The starting design is a 71-residue helical minibinder, modelled against a mostly helical face of a cytochrome c from Hyphomicrobiales.

Target sequence: MKRTVFVASLLALGVTAAIAQSDVVEQRQDLMKQMGAQTRPIGGMLRGQEPFDLAKVQAGLKVFADNSQKAATLFPENTKGVGDTEALPSIWENKPKFDTAMSKFNQDAKTALASIKDEASFKAEMPKVMQNCGACHNDFRKKS

Starting binder: SEKERNAAEALKKLLENPQFDFARELFLDDEGNVTKTAAKVLLAYLQDYAKEKGNTPDIQAVIDAAKAYLA

Modelled complex:
Amino acid sequence: MKRTVFVASLLALGVTAAIAQSDVVEQRQDLMKQMGAQTRPIGGMLRGQEPFDLAKVQAGLKVFADNSQKAATLFPENTKGVGDTEALPSIWENKPKFDTAMSKFNQDAKTALASIKDEASFKAEMPKVMQNCGACHNDFRKKS
Amino acid sequence: SEKERNAAEALKKLLENPQFDFARELFLDDEGNVTKTAAKVLLAYLQDYAKEKGNTPDIQAVIDAAKAYLA
């Protein structure tokens, strides 16, 4: 009876921890999906296939800034190998380098949000922001 | 022109190198082609990148193909 209650409490804590780990992985995947969704309209505007729209650019950069900041906290050691993946072990093997890359992306997005004011500045500055995606993926994401 | 088509095809092929994954996502349309507008933006970006971060033969090859396409 008392032992049964204690064992049930330990199992409940174990299940809660597993759910929390899965939630963290789902959150970072969702944040990455939201950022990836900005690539299509940005690319269309850079290629001249969509009209330039400053509001869309600003919304995309805000997604990059907000989501890079949130996602940077969503790679704790206990999620290594959890759920799924495209995240390489190298994230955790060189966490300072990964954290620096996420911080650079956040900073570049914020800088571009302040400096992009028209189509000319968009074309000059947005490729520099987007290069962060490729650089990070080359080091920290499974190649497909 | 034939020279223009050859330069566009060379540019597409050079961008297949994994180091240019971000460029493929931004500058190739759904059919895998580079528009003249995209080539101008890509050229300006890579010239600036080469000055700031250092040039490589792979980067220079893309610069040259973009120039030939835009000529």

From the binder's second helix, F22 rests against target Q131, L26 against L46 and M130, and F27 against L46 and P127. In the following loop, binder D30 forms a salt bridge with target R40, and T35 hydrogen-bonds to the backbone of target R47. The third helix sets T37 and A38 against target R47, V41 against K123, Y45 across P127, K128 and Q131, and D48 in a salt bridge with K128.

Nobody has measured binding here: all structures and outcomes come from computational prediction. Each step mutates the best binder so far, called the reference, and is compared with it.

Q: What happens to predicted affinity when P18D, D21P and F27S are introduced into the binder?

A: It falls sharply, and the variant cannot be placed reliably on the target. Serine removes the ring that lay against target L46 and P127, while proline at 21 could disturb the second helix. Loop residue P18 had no lasting contact. The three effects cannot be separated.

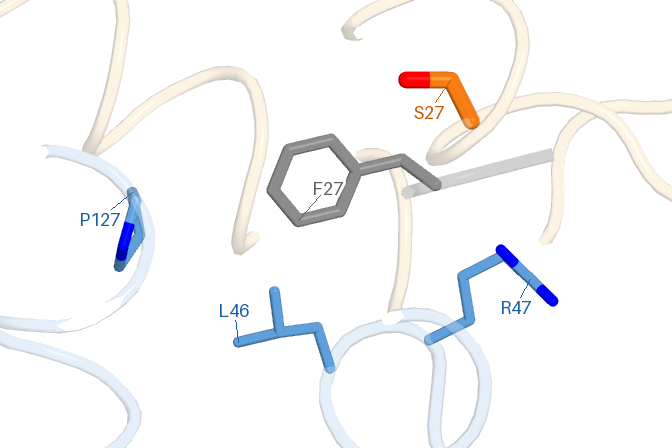
F27S beside target L46, R47 and P127, with the old side chain gray, the new one orange and target residues blue. Dashes in these pictures mark polar contacts in a single prediction; the discussion ignores those that don't recur across predictions.

Q: Is the A61K variant predicted to be a poorer binder than the reference?

A: No, an equivalent one. Position 61 lies in the fourth helix, where neither alanine nor lysine engages the target, so the added charge probably has little to act on. The reference stays.

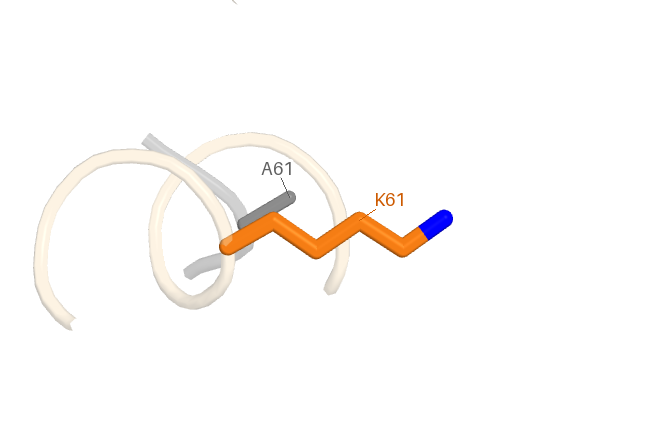
A61K, with no target residue near enough to draw.

Q: Would A38G make the binder better?

A: Probably, yes, by the prediction. The alanine pressed against target R47, whereas glycine only grazes L46 and R47, and binder F27 eases away from target P127. Glycine usually costs helix stability, but removing the methyl group may relieve a tight fit here. A38G enters the reference.

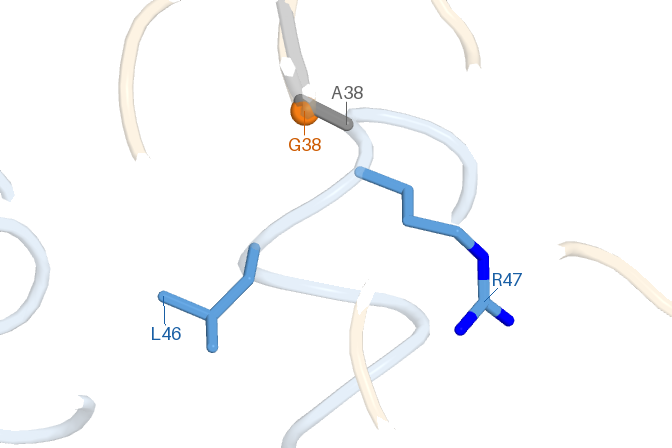
A38G next to target L46 and R47.

Q: Assume Q19R and T35S are introduced. Is binding predicted to drop?

A: Yes, it is. In the loop before the second helix, Q19 brushed target N138, but arginine finds no steady partner. S35 keeps threonine's hydrogen bond to the target R47 backbone but no longer leans on target Q49, and binder D29 loses its hydrogen bond to that glutamine. The pair is set aside.

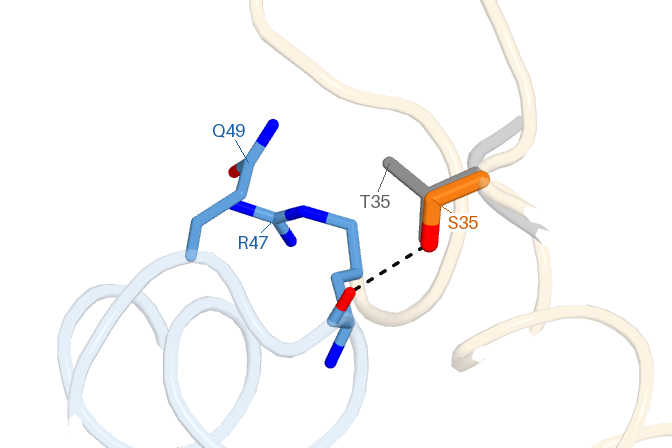
T35S with target R47 and Q49.

Q: Does a variant with A7L, Q19R and T35S gain or lose predicted affinity?

A: It gains, and all three mutations are carried forward. S35 behaves as before, but R19 now lies against target N138, binder P18 meets N138 and K143, and D21 hydrogen-bonds to target H137. Only A7L distinguishes this step from the previous one, yet neither residue at 7 holds the target. Leucine in the first helix may act indirectly, by changing how the loop sits.

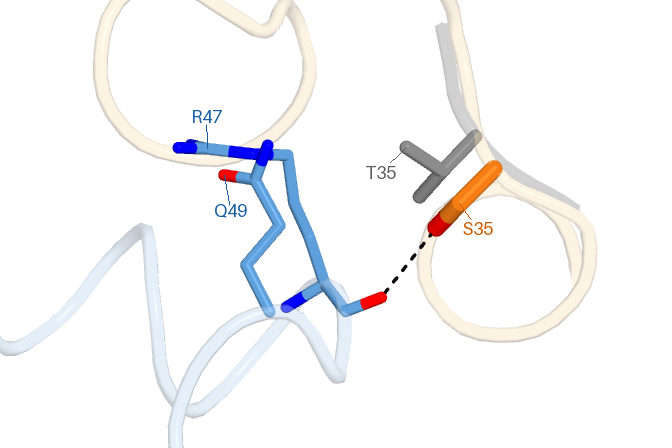
T35S in the triple variant, with target R47 and Q49.

Q: Tell me what L26E does to predicted affinity.

A: It lowers it greatly, leaving no trustworthy model of the complex. L26 nestles against target L46 and M130 while its backbone hydrogen-bonds to R47. Glutamate would put a charge against these greasy side chains, a likely reason for the loss.

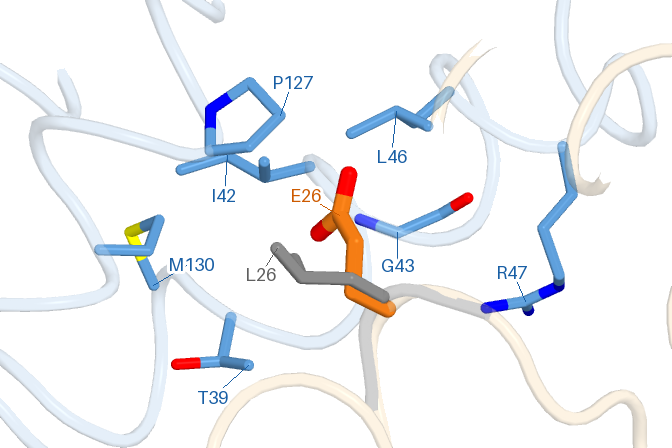
L26E laid onto the reference's pose, among target residues including L46, R47 and M130.

Q: What happens to predicted affinity when F27A is introduced?

A: It falls steeply, again without a dependable binding position. In this reference, F27 only skims target L46, R47 and P127, so its contacts hardly explain the size of the loss. The ring may also support the binder's own fold, a job that neither alanine nor the earlier serine could do.

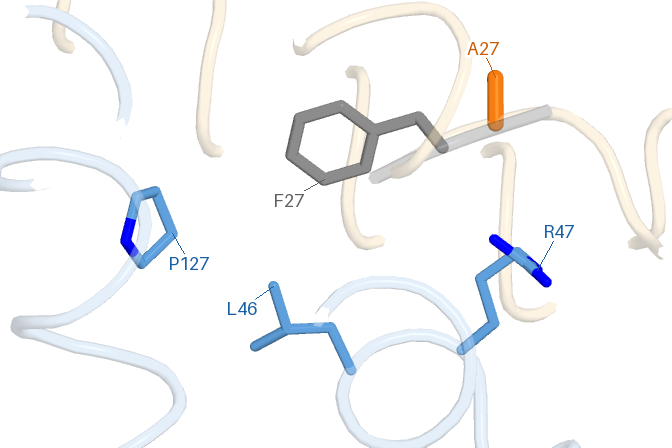
F27A near target L46, R47 and P127.

Q: Is the variant with D48E and Y49H a poorer binder in the model?

A: No, it is about equal. In the third helix, glutamate preserves aspartate's salt bridge to target K128, and histidine brushes target Q131 as tyrosine did. Similar chemistry makes similar contacts, and neither mutation is kept.

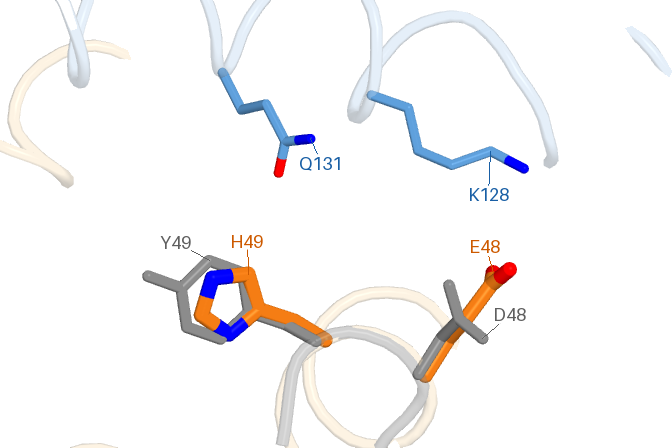
D48E and Y49H with target K128 and Q131.

Q: Would N17H with L26W make the binder better?

A: Probably not; the prediction looks far worse. H17 gives up asparagine's faint touch on target N138. W26 retains leucine's contacts and also reaches target I42 and M126, but its neighbors shift: binder F22 meets target C133 and G134, while P18 leaves N138 and Y45 leaves K128. The large ring may unsettle the wider fit, although N17H could contribute.

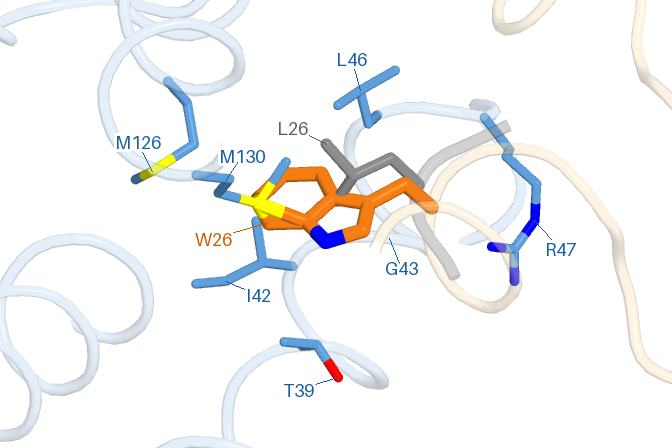
L26W among target residues including I42, L46, M126 and M130.

Q: Assume E25I, L28Y and D30E are introduced. Is binding predicted to drop?

A: Yes, it drops. I25 keeps glutamate's contacts with target T39 and R47 and now lies against R40, while Y28 turns a light touch on R47 into a backbone hydrogen bond. However, E30 loses aspartate's salt bridge to R40, and binder D21 loses its hydrogen bond to target H137. These polar losses may outweigh the gains.

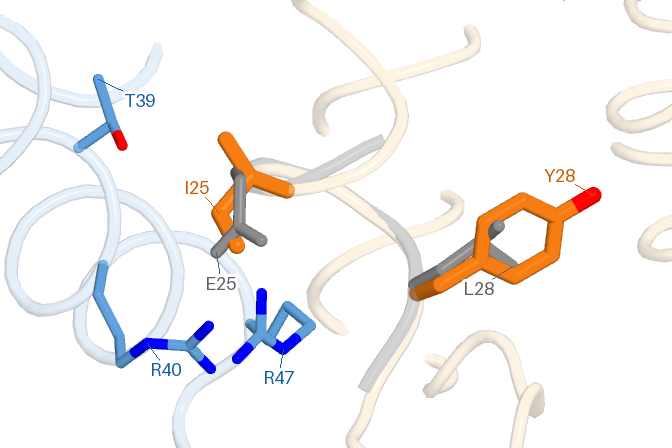
E25I and L28Y with target T39, R40 and R47.

Q: Does a variant with K12I and Y45H gain or lose predicted affinity?

A: It gains, and becomes the reference. Position 12, in the first helix, stays clear of the target. H45 still rests against target P127 and K128 and hydrogen-bonds to Q131, but no longer packs against that glutamine. Binder F20 and the R19 backbone now engage Q131, and D21 settles against target H137, although D48 loses its salt bridge to K128. The smaller ring may make room for the loop, but K12I could share the credit.

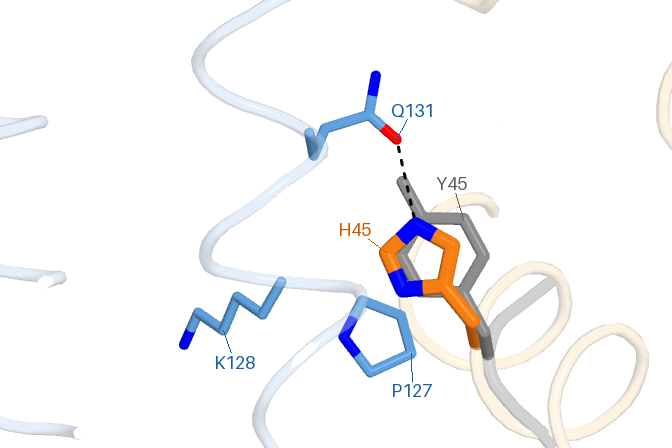
Y45H with target P127, K128 and Q131.

Q: Tell me what L15A and N17Q do to predicted affinity.

A: They leave it essentially unchanged. Neither residue at 15 has a lasting hold on the target, and glutamine at 17 loses only a glancing contact with target N138. These positions seem peripheral, and the reference stays.

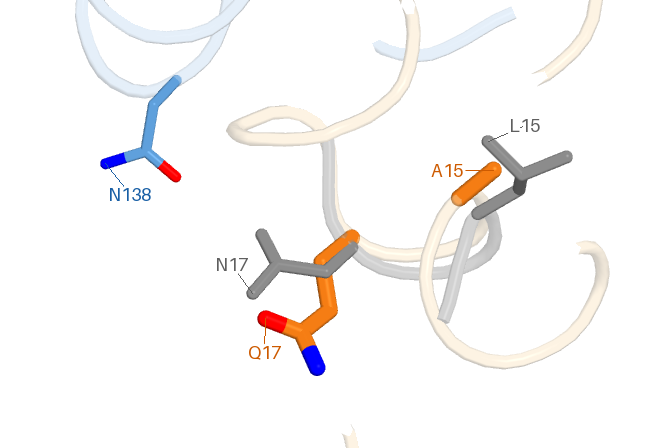
N17Q and L15A, with target N138.

Q: What happens to predicted affinity when G38M is introduced?

A: It falls a long way. Methionine presses on target L46 and R47, which glycine only grazed. Binder L26 and F27 gain contact with target P127 and D48 regains K128, but S35 and T37 lose their grip on target R47, and D21 stops resting against H137. With glycine ranking above both alanine and methionine, bulk here probably props the neighboring residues away from the target.

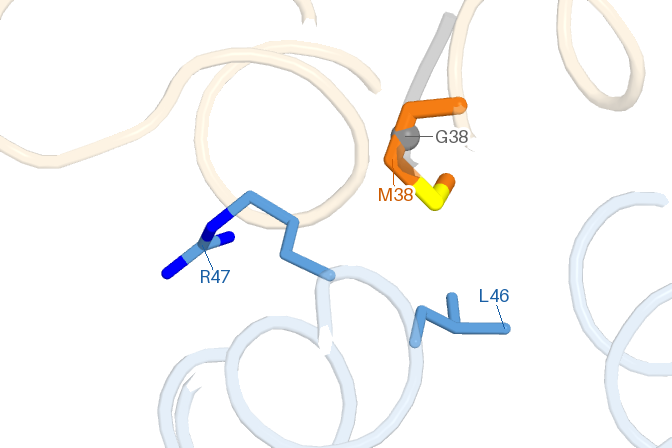
G38M beside target L46 and R47.

Q: Is the variant with D29L and G38M predicted to be a poorer binder?

A: Yes, much poorer, with no convincing placement on the target. Leucine replaces a loop aspartate that lay against the positively charged target R47, and methionine again fills the space at 38. G38M is damaging alone, so we learn only that D29L does not rescue it.

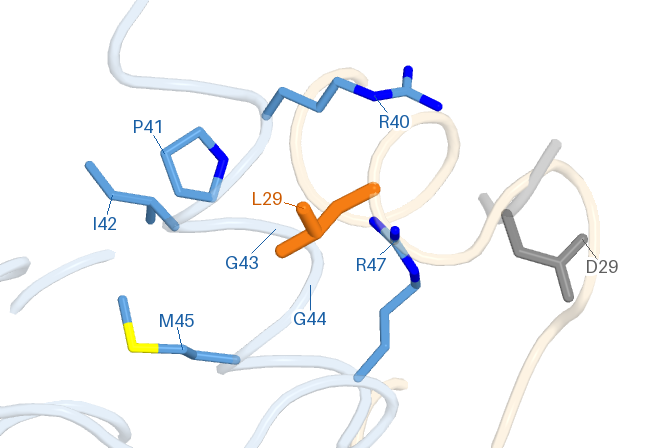
D29L laid onto the reference's pose, near target residues including R40, G43, G44 and R47.

Q: Would R19T, D21S and E25Q make the binder better?

A: Probably not; it looks worse in the model. T19 keeps the backbone hydrogen bond to target Q131 but loses N138. S21 gives up aspartate's hold on target H137 and its salt bridge to R141. Q25 retains contact with target T39 and R47 but loses the salt bridge to R40. Neutralizing acids that face arginines is a plausible cause, though no single mutation is isolated.

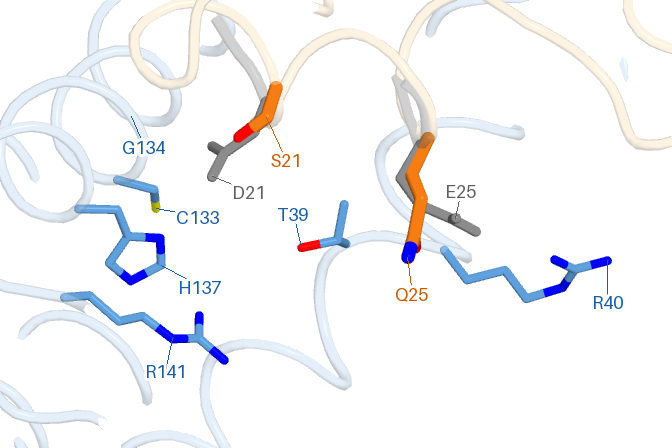
E25Q and D21S with target residues including T39, R40, H137 and R141.

Q: Assume D21L, F22M and L28K are introduced. Is binding predicted to drop?

A: Yes, heavily, and the binder's position becomes uncertain. Leucine cannot supply D21's polar bonds to target H137 and R141. Methionine replaces the flat ring lying against target M130 and Q131, and lysine brings a positive charge where L28 brushed target R47. Any of these could contribute.

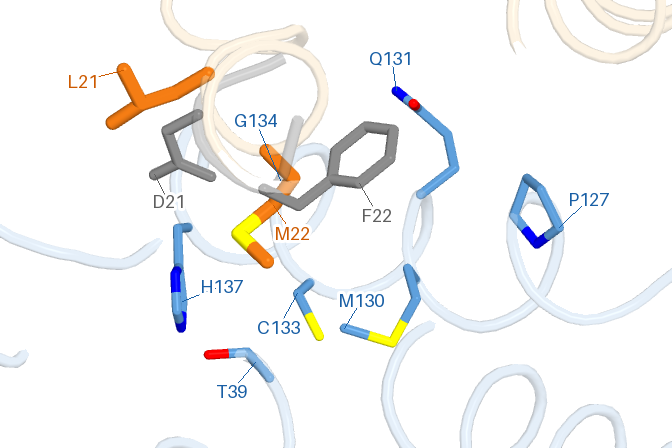
F22M and D21L with target residues including M130, Q131 and H137.

Q: Does a variant with F20E, L26Y and T37A gain or lose predicted affinity?

A: It loses a great deal, and no reliable complex emerges. F20E removes the ring against target Q131, and T37A trims a side chain resting on target R47. L26Y puts a larger, polar-tipped ring against target L46 and M130. The blame cannot be divided, but every variant that replaces L26 has fared much worse.

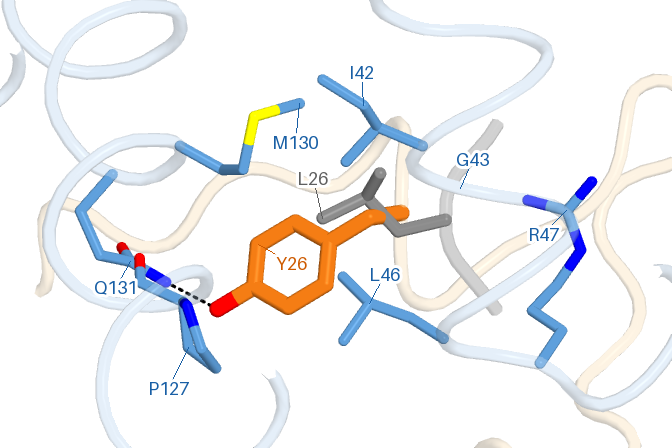
L26Y among target residues including L46, R47 and M130.

Q: Tell me what P18A does to predicted affinity.

A: It leaves it about the same. Alanine keeps proline's contact with target N138 and loses the one with K143, suggesting that neither that contact nor proline's rigidity is essential. The reference retains P18.

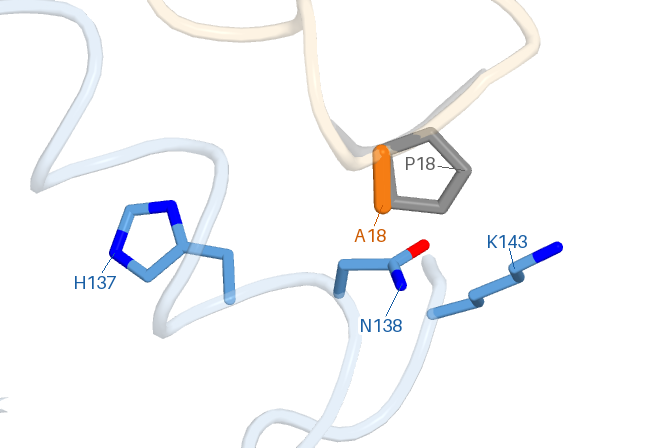
P18A with target H137, N138 and K143.

Q: What happens to predicted affinity when F22L and D29Q are introduced?

A: It falls markedly, and the model cannot settle on a binding position. Leucine remains hydrophobic but lacks the broad ring that covered target M130 and Q131, while glutamine removes the negative charge beside target R47. Either loss could be responsible.

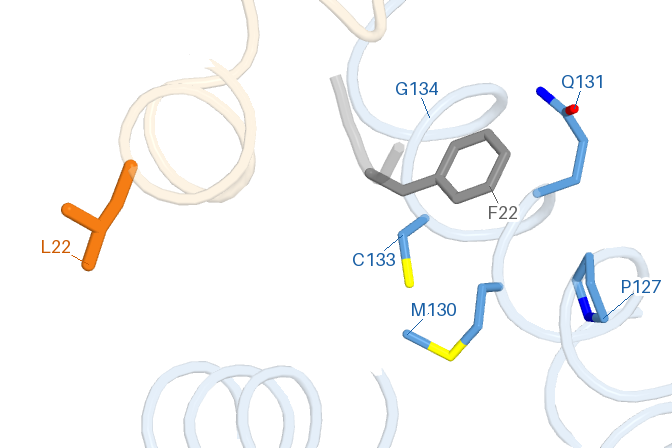
F22L laid onto the reference's pose, near target residues including M130, Q131 and G134.

The best design overall carries A7L, K12I, Q19R, T35S, A38G and Y45H. It is predicted to bind far better than the starting design, with a confidently modelled interface.

Final binder: SEKERNLAEALIKLLENPRFDFARELFLDDEGNVSKTGAKVLLAHLQDYAKEKGNTPDIQAVIDAAKAYLA

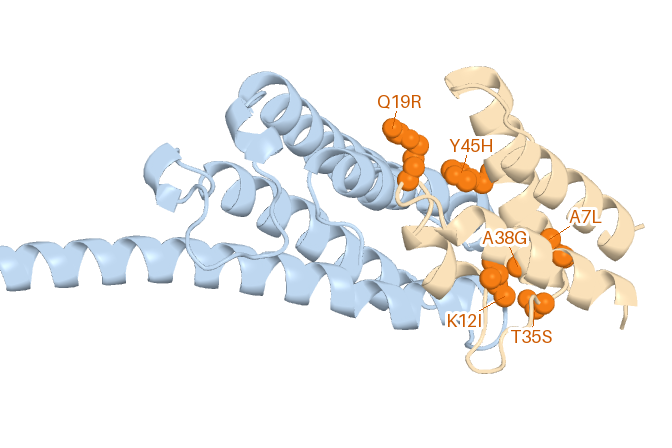
The whole final complex, with the target pale blue, the binder pale orange and side chains that differ from the start as orange spheres.

For this target, the predictions favor a hydrophobic center on the binder's second helix: leucine at 26 against target L46 and M130, phenylalanine at 27 beside it and, on less direct evidence, phenylalanine at 22 against M130 and Q131. Around that center they favor acids facing arginines, with D21 toward target R141 and H137, E25 and D30 toward R40, and D29 beside R47, although these were only changed in combinations.

Near target R47, the preferred arrangement is glycine at 38, with S35 and T37 in contact. Histidine at 45 spans target P127, K128 and Q131, while R19 and F20 bring the loop against N138 and Q131. L7 and I12 accompany improvements without holding the target, and positions 15, 17, 18, 48, 49 and 61 can tolerate some change. The predictions argue against a charge or large ring at 26, a small side chain at 27, bulk at 38, and stripping away the surrounding acids.